Designing a minibinder against a mycobacterial serine/threonine protein kinase

An aspartate on a short loop between two strands was the most distinctive residue of this site, a negative charge beside a sheet bearing leucines, valines and arginines. It belonged to a serine/threonine protein kinase from Mycobacteriaceae, and the sequence used may be just one domain.

Target sequence: MALPGAAATPPTVPTDSQGYVESPARCGPGQSAVVLGRTALSLVAICGDGRGHYEYRGIRLSDRAVLVLPARKMANGCFGASSDAVDYTVSERKLLLSTGLRVLRDETMTEFLDYRVAAPVTKLSADDHVR

Starting minibinder, 68 residues: MSEYEDVLEAVETVKEGLKNGKLQEGLKEAKKILAKRPEARAKIDIAVAISQDGDLEELLEEILEEYQ

Structure prediction before any mutation:
């Protein structure tokens, strides 16, 4: 039985169900990692509590700045988080920082782990909402 | 003189947070100080978002120059 949970190239930092083990981007108590991403400049996590609440945790590698923001699942399957003027969008390919329609930074993901694709439990009729 | 003292105080608060490894706490406090100035809050947010290689302090000083 092969269970390739984190099939992407492993990062230099170990990961577990709460994300990066040795990082301020690690998810908090009661949360699980949903998505982990690394760019040349940033380390990011989307953390969830299993009840539809998400949190963005980002570290800028150059100055070790840590930002923790409420996050939302977007209609296109990406995750968004907002600070006053800046929107953060996390996708398989990019960490995008924008203000309104203007792009401020466009960072390419060099590593991406999506915990949502872990093998589902075998309950297809009871809790499975296709939406 | 006192017209822009809140902008100065907010920028100093962010700079202190940066130096102490508590940037997010400094930003939260600065945003309270700037409750009446959404454009200044936006400029600080953008500066944090675009800063790299330790240049945030310089970007914050550029913001202050707009209010002097």
């Amino acid at each position: 039985m092969a269970l390739p949970g984190a099939a992407a190239t492993p990062p230099t930092v170990p990961t577990d169900s709460q994300g990066y083990v040795e990082s301020p981007a690690r998810c908090g108590p009661g949360q699980s990692a949903v998505v982990l991403g690394r760019t040349a400049l940033s380390l990011v996590a989307i953390c969830g509590d299993g009840r539809g609440h998400y949190e963005y945790r980002g570290i800028r590698l150059s100055d070790r700045a840590v930002l923790v923001l409420p996050a939302r699942k977007m209609a296109n399957g990406c995750f968004g988080a907002s600070s006053d003027a800046v929107d953060y969008t996390v996708s398989e390919r990019k960490l995008l920082l924008s203000t309104g329609l203007r792009v401020l930074r466009d960072e390419t993901m060099t590593e991406f782990l999506d915990y949502r694709v872990a093998a589902p439990v075998t309950k297809l009729s009871a809790d499975d909402h296709v939406r | 003189m006192s017209e822009y003292e809140d902008v100065l105080e907010a920028v100093e608060t962010v700079k202190e947070g940066l130096k102490n490894g508590k940037l997010q706490e400094g930003l939260k406090e600065a945003k309270k100080i700037l409750a009446k100035r959404p454009e200044a809050r936006a400029k600080i947010d953008i500066a944090v978002a675009i800063s790299q290689d330790g240049d945030l302090e310089e970007l914050l000083e550029e913001i202050l120059e707009e209010y002097q």

Every structure and binding verdict here came from computation, and none from experiment.

That aspartate was target Asp84. In the starting model, binder Lys31 and Arg41 formed salt bridges with it, while binder Asp45 hydrogen-bonded to its loop. Ile46, Ala49 and Ile50 of the binder's third helix lay against target Val86 and Leu104, and Gln24 of the second helix met target Leu67 and Val68. Each step applied script-chosen edits to the parent, meaning the best design so far, and was judged against it.

Step 1 combined Asp45His and Ile46Tyr, and was predicted to be damaging. In the parent, Asp45 hydrogen-bonded to target Ser83 and the backbone of Asp84 and Ala85, while Ile46 rested on target Leu104. The variant could not be placed reliably on the target. Either ring may have been too bulky for this face of the helix, and neither was kept.

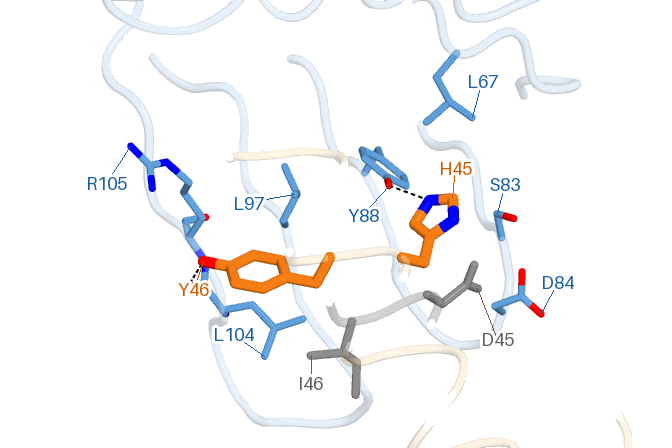
Asp45His and Ile46Tyr near target Ser83, Asp84 and Leu104, with old side chains gray, new ones orange and target residues blue. In every panel, a dashed line is a polar contact in that particular model; the discussion ignores those that don't recur across predictions.

Step 2, Asp45Lys with Val48Ile, was also predicted to be damaging. Lysine might look a better neighbour for target Asp84, but it cannot accept hydrogen bonds from a loop backbone as aspartate can. Binder Val48 had only grazed target Arg60, making position 45 the likelier cause, although no dependable model of the complex emerged to check this.

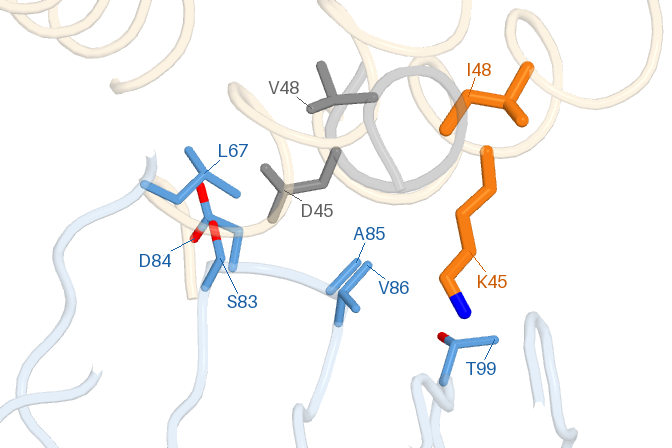
Asp45Lys and Val48Ile laid onto the parent's pose, near target Ser83, Asp84, Ala85 and Val86.

Step 3 brought Lys31His and Ala42Val, a pair predicted to be damaging. From the second helix, Lys31 had hydrogen-bonded to target Ser83 and paired with Asp84, whereas binder Ala42 just brushed target Ala85. The variant's position was uncertain, but histidine, shorter and mostly neutral, would probably struggle to replace that salt bridge.

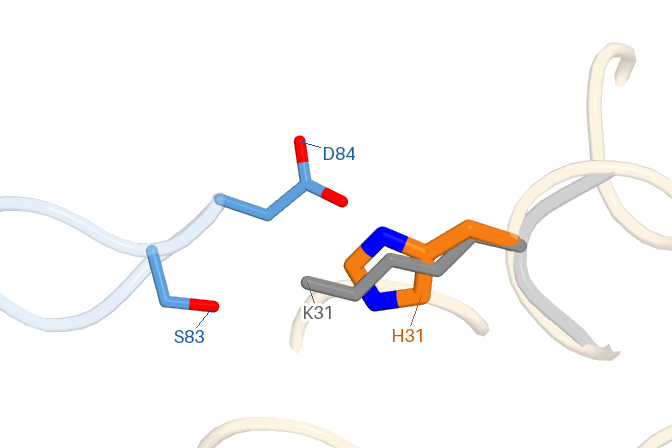
Lys31His laid onto the parent's pose beside target Ser83 and Asp84.

In step 4, Leu23Met was predicted to be tolerated, with no real change. Leu23, on the second helix, had skimmed target Ala65. The flexible methionine also reached target Arg60 and Val66 but settled against none of them, and the parent stayed.

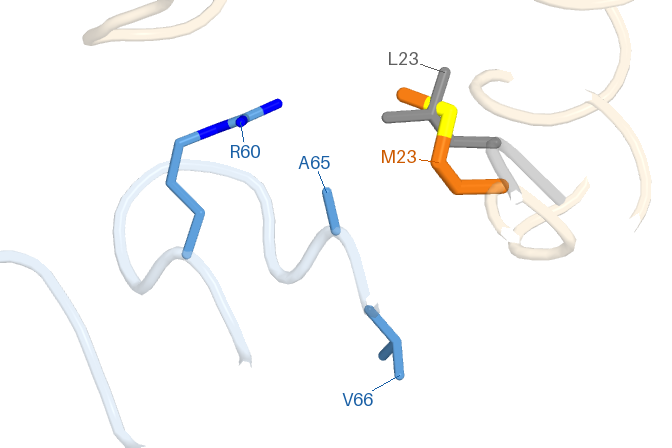
Leu23Met with target Arg60, Ala65 and Val66.

Step 5 tried Leu23Phe, which was predicted to be strongly advantageous. The ring packed against target Ala65, where leucine had hardly made contact. Elsewhere, binder Arg41 gained packing against target Asp84, and binder Asp45 lost its packing against Ser83. A broad, rigid ring plausibly covered the small alanine better than leucine or methionine could. This design became the parent.

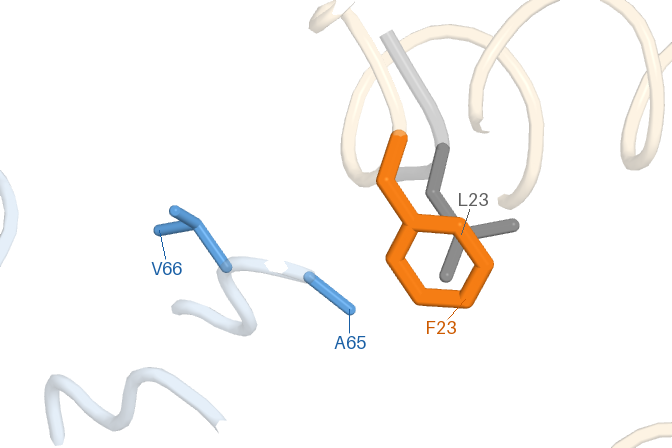
Leu23Phe with target Ala65 and Val66.

Leu27Tyr and Gln52Asp, in step 6, were predicted to be tolerated, leaving things about level. Tyr27 on the second helix firmed up a faint contact with target Leu67, while loop residue 52 stayed loosely near target Arg105 and now also grazed Leu41, Arg60 and Ser62. Binder Asp45 added contacts with target Ser83 and Val86. The contacts did not explain the lack of a gain, and neither edit was kept.

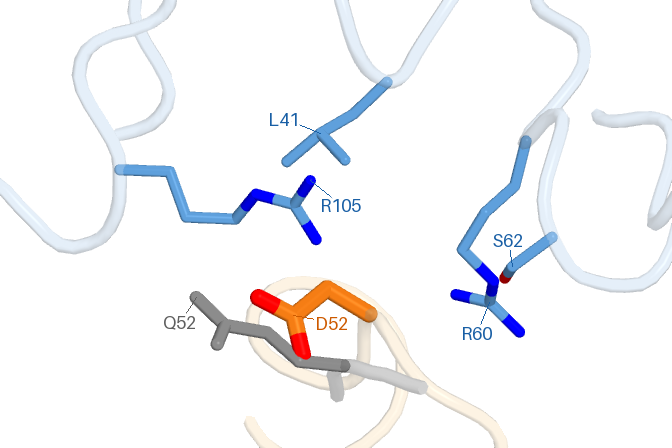
Gln52Asp with target Leu41, Arg60, Ser62 and Arg105.

Step 7 paired Ala49Lys with Ile50Asn and was predicted to be severely damaging. Ala49 had sat against target Val86, its backbone hydrogen-bonded to Arg105, and Ile50 had covered target Leu104. No convincing bound arrangement was found, probably because charged or polar groups are costly to bury against a hydrophobic patch.

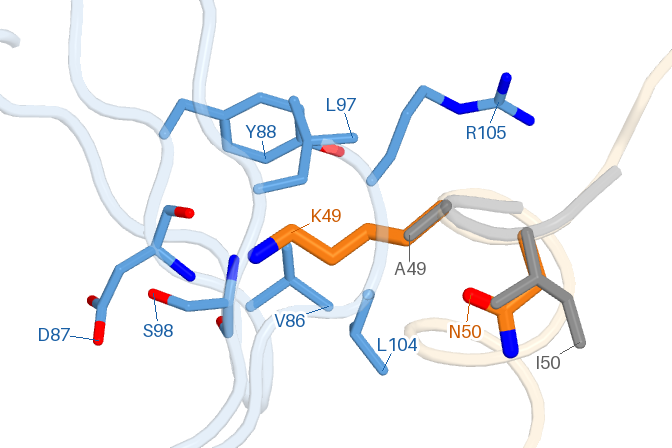
Ala49Lys and Ile50Asn laid onto the parent's pose, near target Val86, Leu97, Leu104 and Arg105.

Step 8 introduced Leu18His and Glu29Lys, which were predicted to be advantageous. Leu18, on the first helix, had leaned on target Asp63. Histidine kept that packing and added a hydrogen bond, giving the carboxylate a polar partner. Position 29 had no lasting target contact before or after, so histidine was the likelier contributor, though it was not tested alone. Both edits were carried forward.

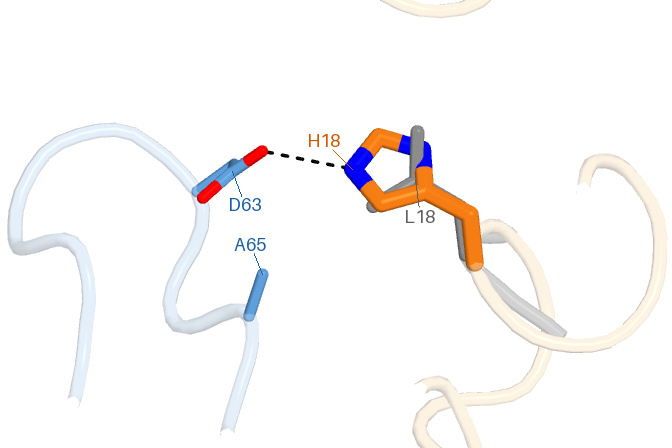
Leu18His with target Asp63 and Ala65.

In step 9, Gln24Ile with Arg41Tyr was predicted to be very damaging. Gln24 had hydrogen-bonded to the backbone of target Val68, and Arg41 had formed a salt bridge with target Asp84. An isoleucine side chain cannot hydrogen-bond and tyrosine has no positive charge, so either edit could account for the lack of a reliable complex.

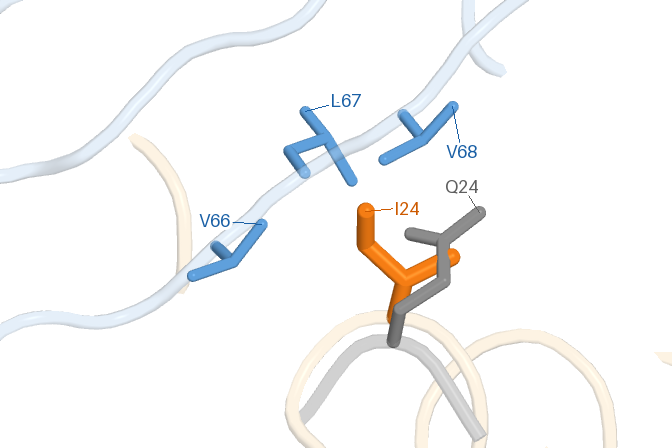
Gln24Ile laid onto the parent's pose beside target Val66, Leu67 and Val68.

Step 10, Asp6Glu with Gln24Asn, was predicted to be advantageous. Asn24 preserved the packing against target Leu67 and Val68 and the bond to the Val68 backbone, and its own backbone now bonded to that of target Val66. The shorter amide may have let the helix approach the strand more closely. Position 6 stayed off the interface, although its share was not isolated. Both edits entered the parent.

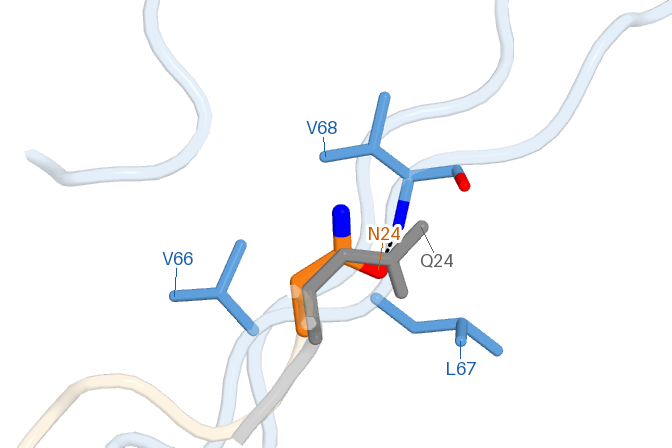
Gln24Asn with target Val66, Leu67 and Val68.

Step 11 made two loop edits, Lys22Thr and Gln52Glu, predicted to be tolerated but essentially neutral. Neither residue at 22 engaged the target, while Glu52 turned a glancing contact with target Arg105 into a salt bridge. Such a pair may only repay the cost of shedding water and holding long side chains still. The parent was unchanged.

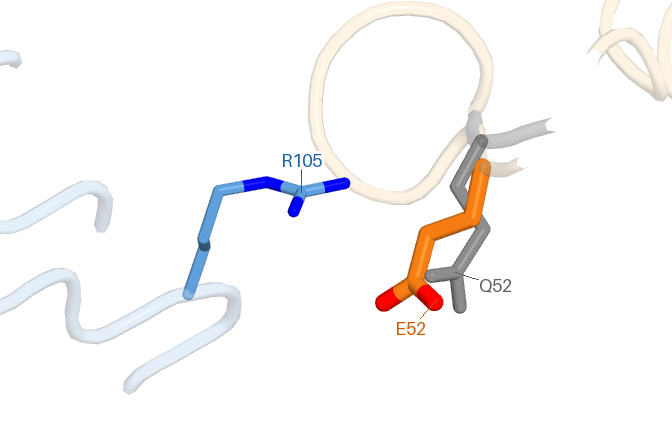
Gln52Glu with target Arg105.

Asn24Lys and Ala42Leu followed in step 12 and were predicted to be severely damaging. They replaced the short amide against target Val66 to Val68 with a long cation, and enlarged the alanine beside target Ala85. Crowding at either spot was plausible, but the variant could not be positioned well enough to tell.

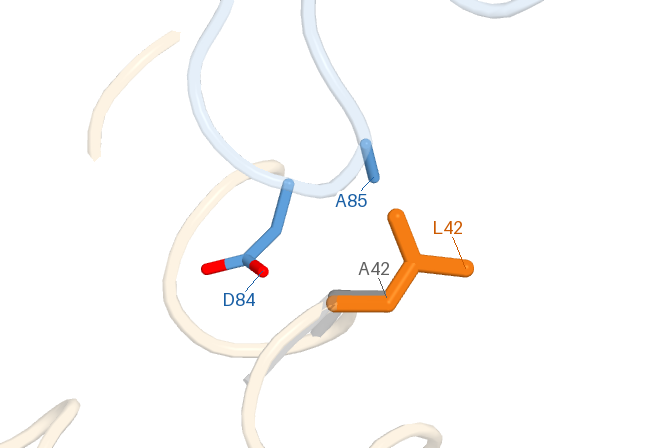
Ala42Leu laid onto the parent's pose beside target Asp84 and Ala85.

In step 13, Glu3Asp was predicted to be tolerated, making no appreciable difference. This first-helix position kept its charge and had no stable contact with the target in either form. The edit was not retained.

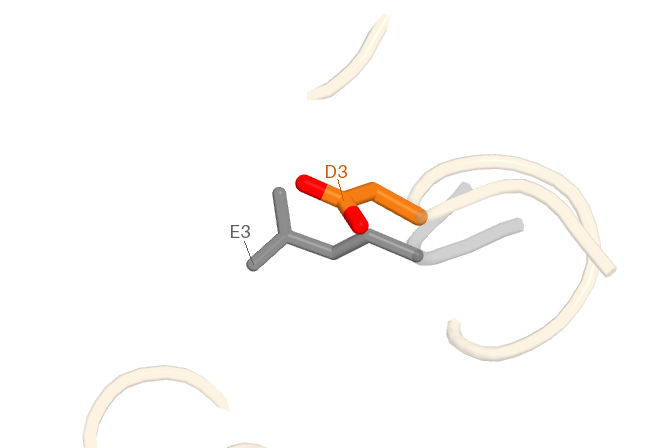
Glu3Asp, with no target residue close enough to be drawn.

Step 14 combined Asp45Glu and Ile46Val, and was predicted to be strongly damaging. Glu45 still hydrogen-bonded to target Ser83 and the loop backbone, though its packing shifted from Ser83 to Ala85 and the like-charged Asp84. Val46 still met target Leu104, but binder Lys31 lost its hydrogen bond to Ser83. The longer acid may have disturbed the polar network, yet these modest changes only partly explained so large a drop.

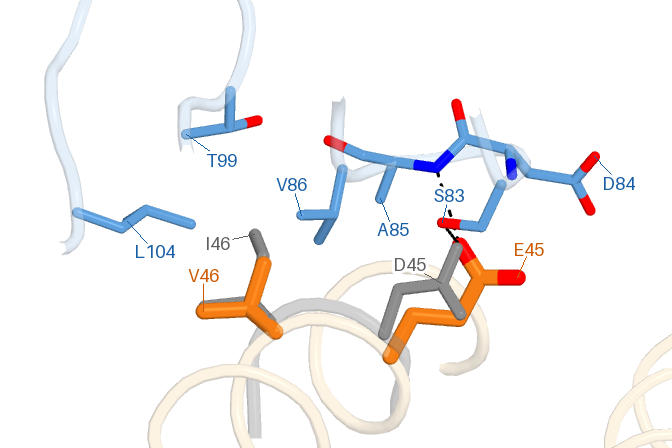
Asp45Glu and Ile46Val with target Ser83, Asp84, Ala85 and Leu104.

For step 15, Arg41Lys and Leu56Ala together were predicted to be very damaging. Arg41 had both packed and paired with target Asp84, while Leu56, on the fourth helix, only brushed target Arg60. No trustworthy complex resulted. Lysine may have lacked arginine's reach and hydrogen-bonding geometry, or removing the leucine may have loosened the binder's own fold.

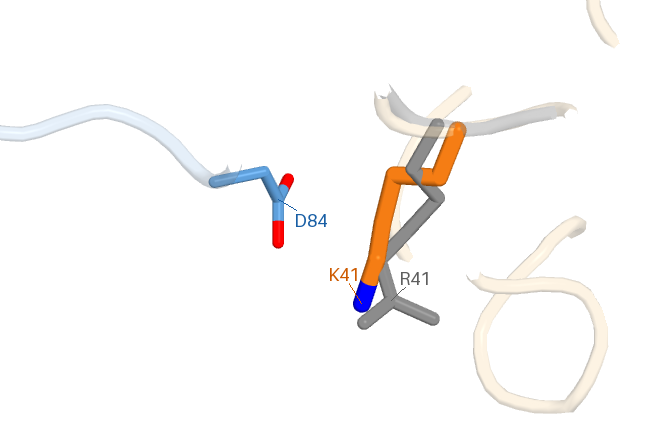
Arg41Lys laid onto the parent's pose beside target Asp84.

Step 16, Asn24Asp with Ala49Ser, was predicted to be severely damaging. Aspartate lacks the amide donor that Asn24 probably offered to the backbone of target Val68, and serine put a hydroxyl where Ala49 had met target Val86. The binding mode became uncertain despite the similar sizes, which suggested that chemistry mattered at one or both positions.

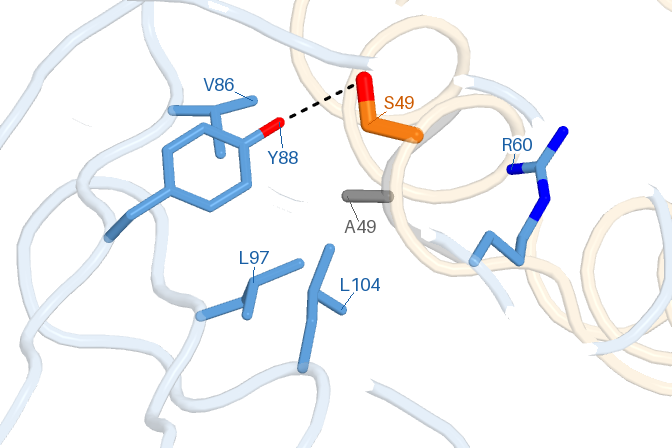
Ala49Ser with target Val86, Tyr88, Leu97 and Leu104.

In step 17, Ala42Met and Ser51Gln were predicted to be strongly damaging. Met42 packed against target Ala85, which alanine had scarcely reached. Loop residue Gln51 kept serine's backbone bond to target Arg105 and added hydrogen bonds to Arg60 and Asp63, while binder Asp53 and Gly54 gained backbone bonds to target Ser62. However, binder Arg41 and Asp45 lost their packing against target Asp84 and Ser83, respectively. Those losses may have outweighed the gains, but the contacts gave no clear explanation.

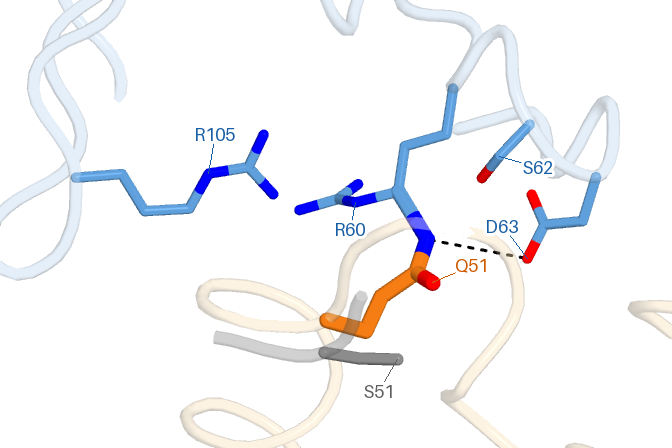
Ser51Gln with target Arg60, Ser62, Asp63 and Arg105.

Step 18 joined Asn24Gln to Ala49Ile, a combination predicted to be very damaging. The parent's contacts at target Val66 and Val86 gave way to an unreliable placement. Since glutamine at 24 had supported a well-defined complex earlier, suspicion fell mainly on isoleucine, which may not have fitted where alanine met Val86.

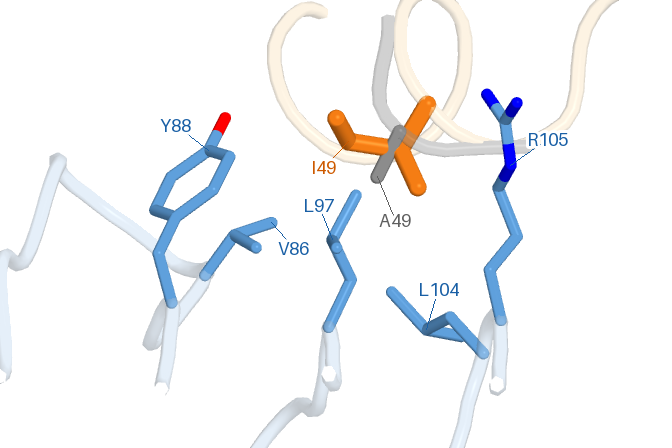
Ala49Ile with target Val86, Tyr88, Leu97, Leu104 and Arg105.

His18Leu and Lys28Arg, in step 19, were predicted to be damaging. Leu18 lay against target Asp63 and Ala65 but gave up the hydrogen bond to Asp63, while position 28 grazed target Val68 either way. This mirrored step 8 and supported a role for the histidine's hydrogen bond, again without isolating it.

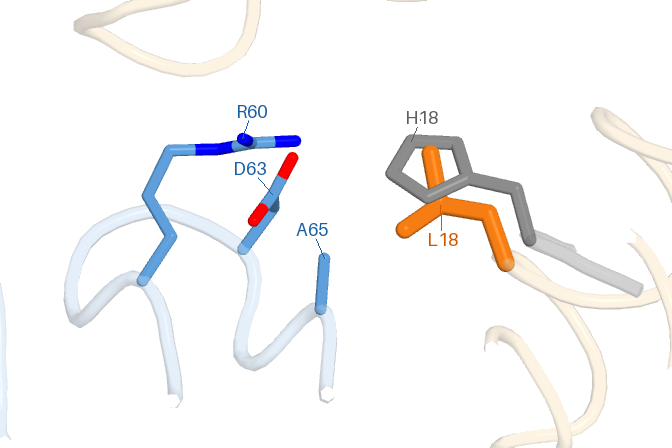
His18Leu with target Arg60, Asp63 and Ala65.

The best design overall was the one from step 10, carrying Asp6Glu, Leu18His, Leu23Phe, Gln24Asn and Glu29Lys. It was predicted to be far better than the start, and its interface was modelled with confidence.

Final sequence: MSEYEEVLEAVETVKEGHKNGKFNEGLKKAKKILAKRPEARAKIDIAVAISQDGDLEELLEEILEEYQ

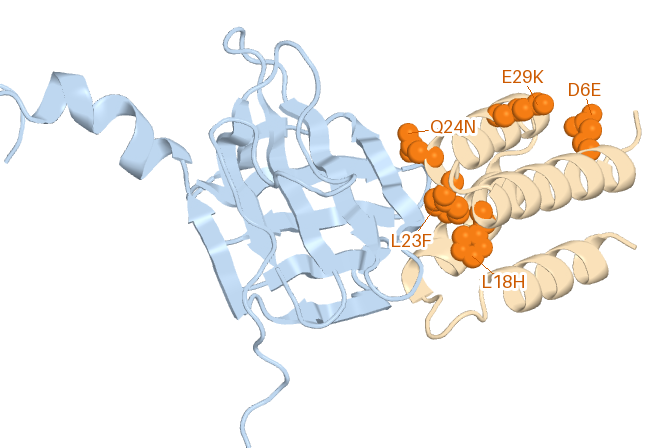
The whole final complex, with the target pale blue, the binder pale orange and side chains that differ from the start as orange spheres.

Around the target's Ser83 to Ala85 segment, the predictions favored a precise polar arrangement: binder Lys31 and Arg41 to pair with Asp84, and a short Asp45 to bond to the loop backbone. Over target Val86 and Leu104 they favored a small Ala49 with hydrophobic Ile46 and Ile50, where the binder's backbone from 48 to 51 could bond to target Arg60 and Arg105. Along target Asp63 to Val68, they preferred a hydrogen-bonding histidine at binder position 18, an aromatic ring at 23 and a short neutral amide at 24.

The predictions argued against bulk at 42, bulk or polarity at 49, charge at 24 and even conservative swaps at 41 and 45, although all of those warnings came from paired edits. An acid at 52 brought no evident benefit, and extra contacts alone did not make for stronger predicted binding.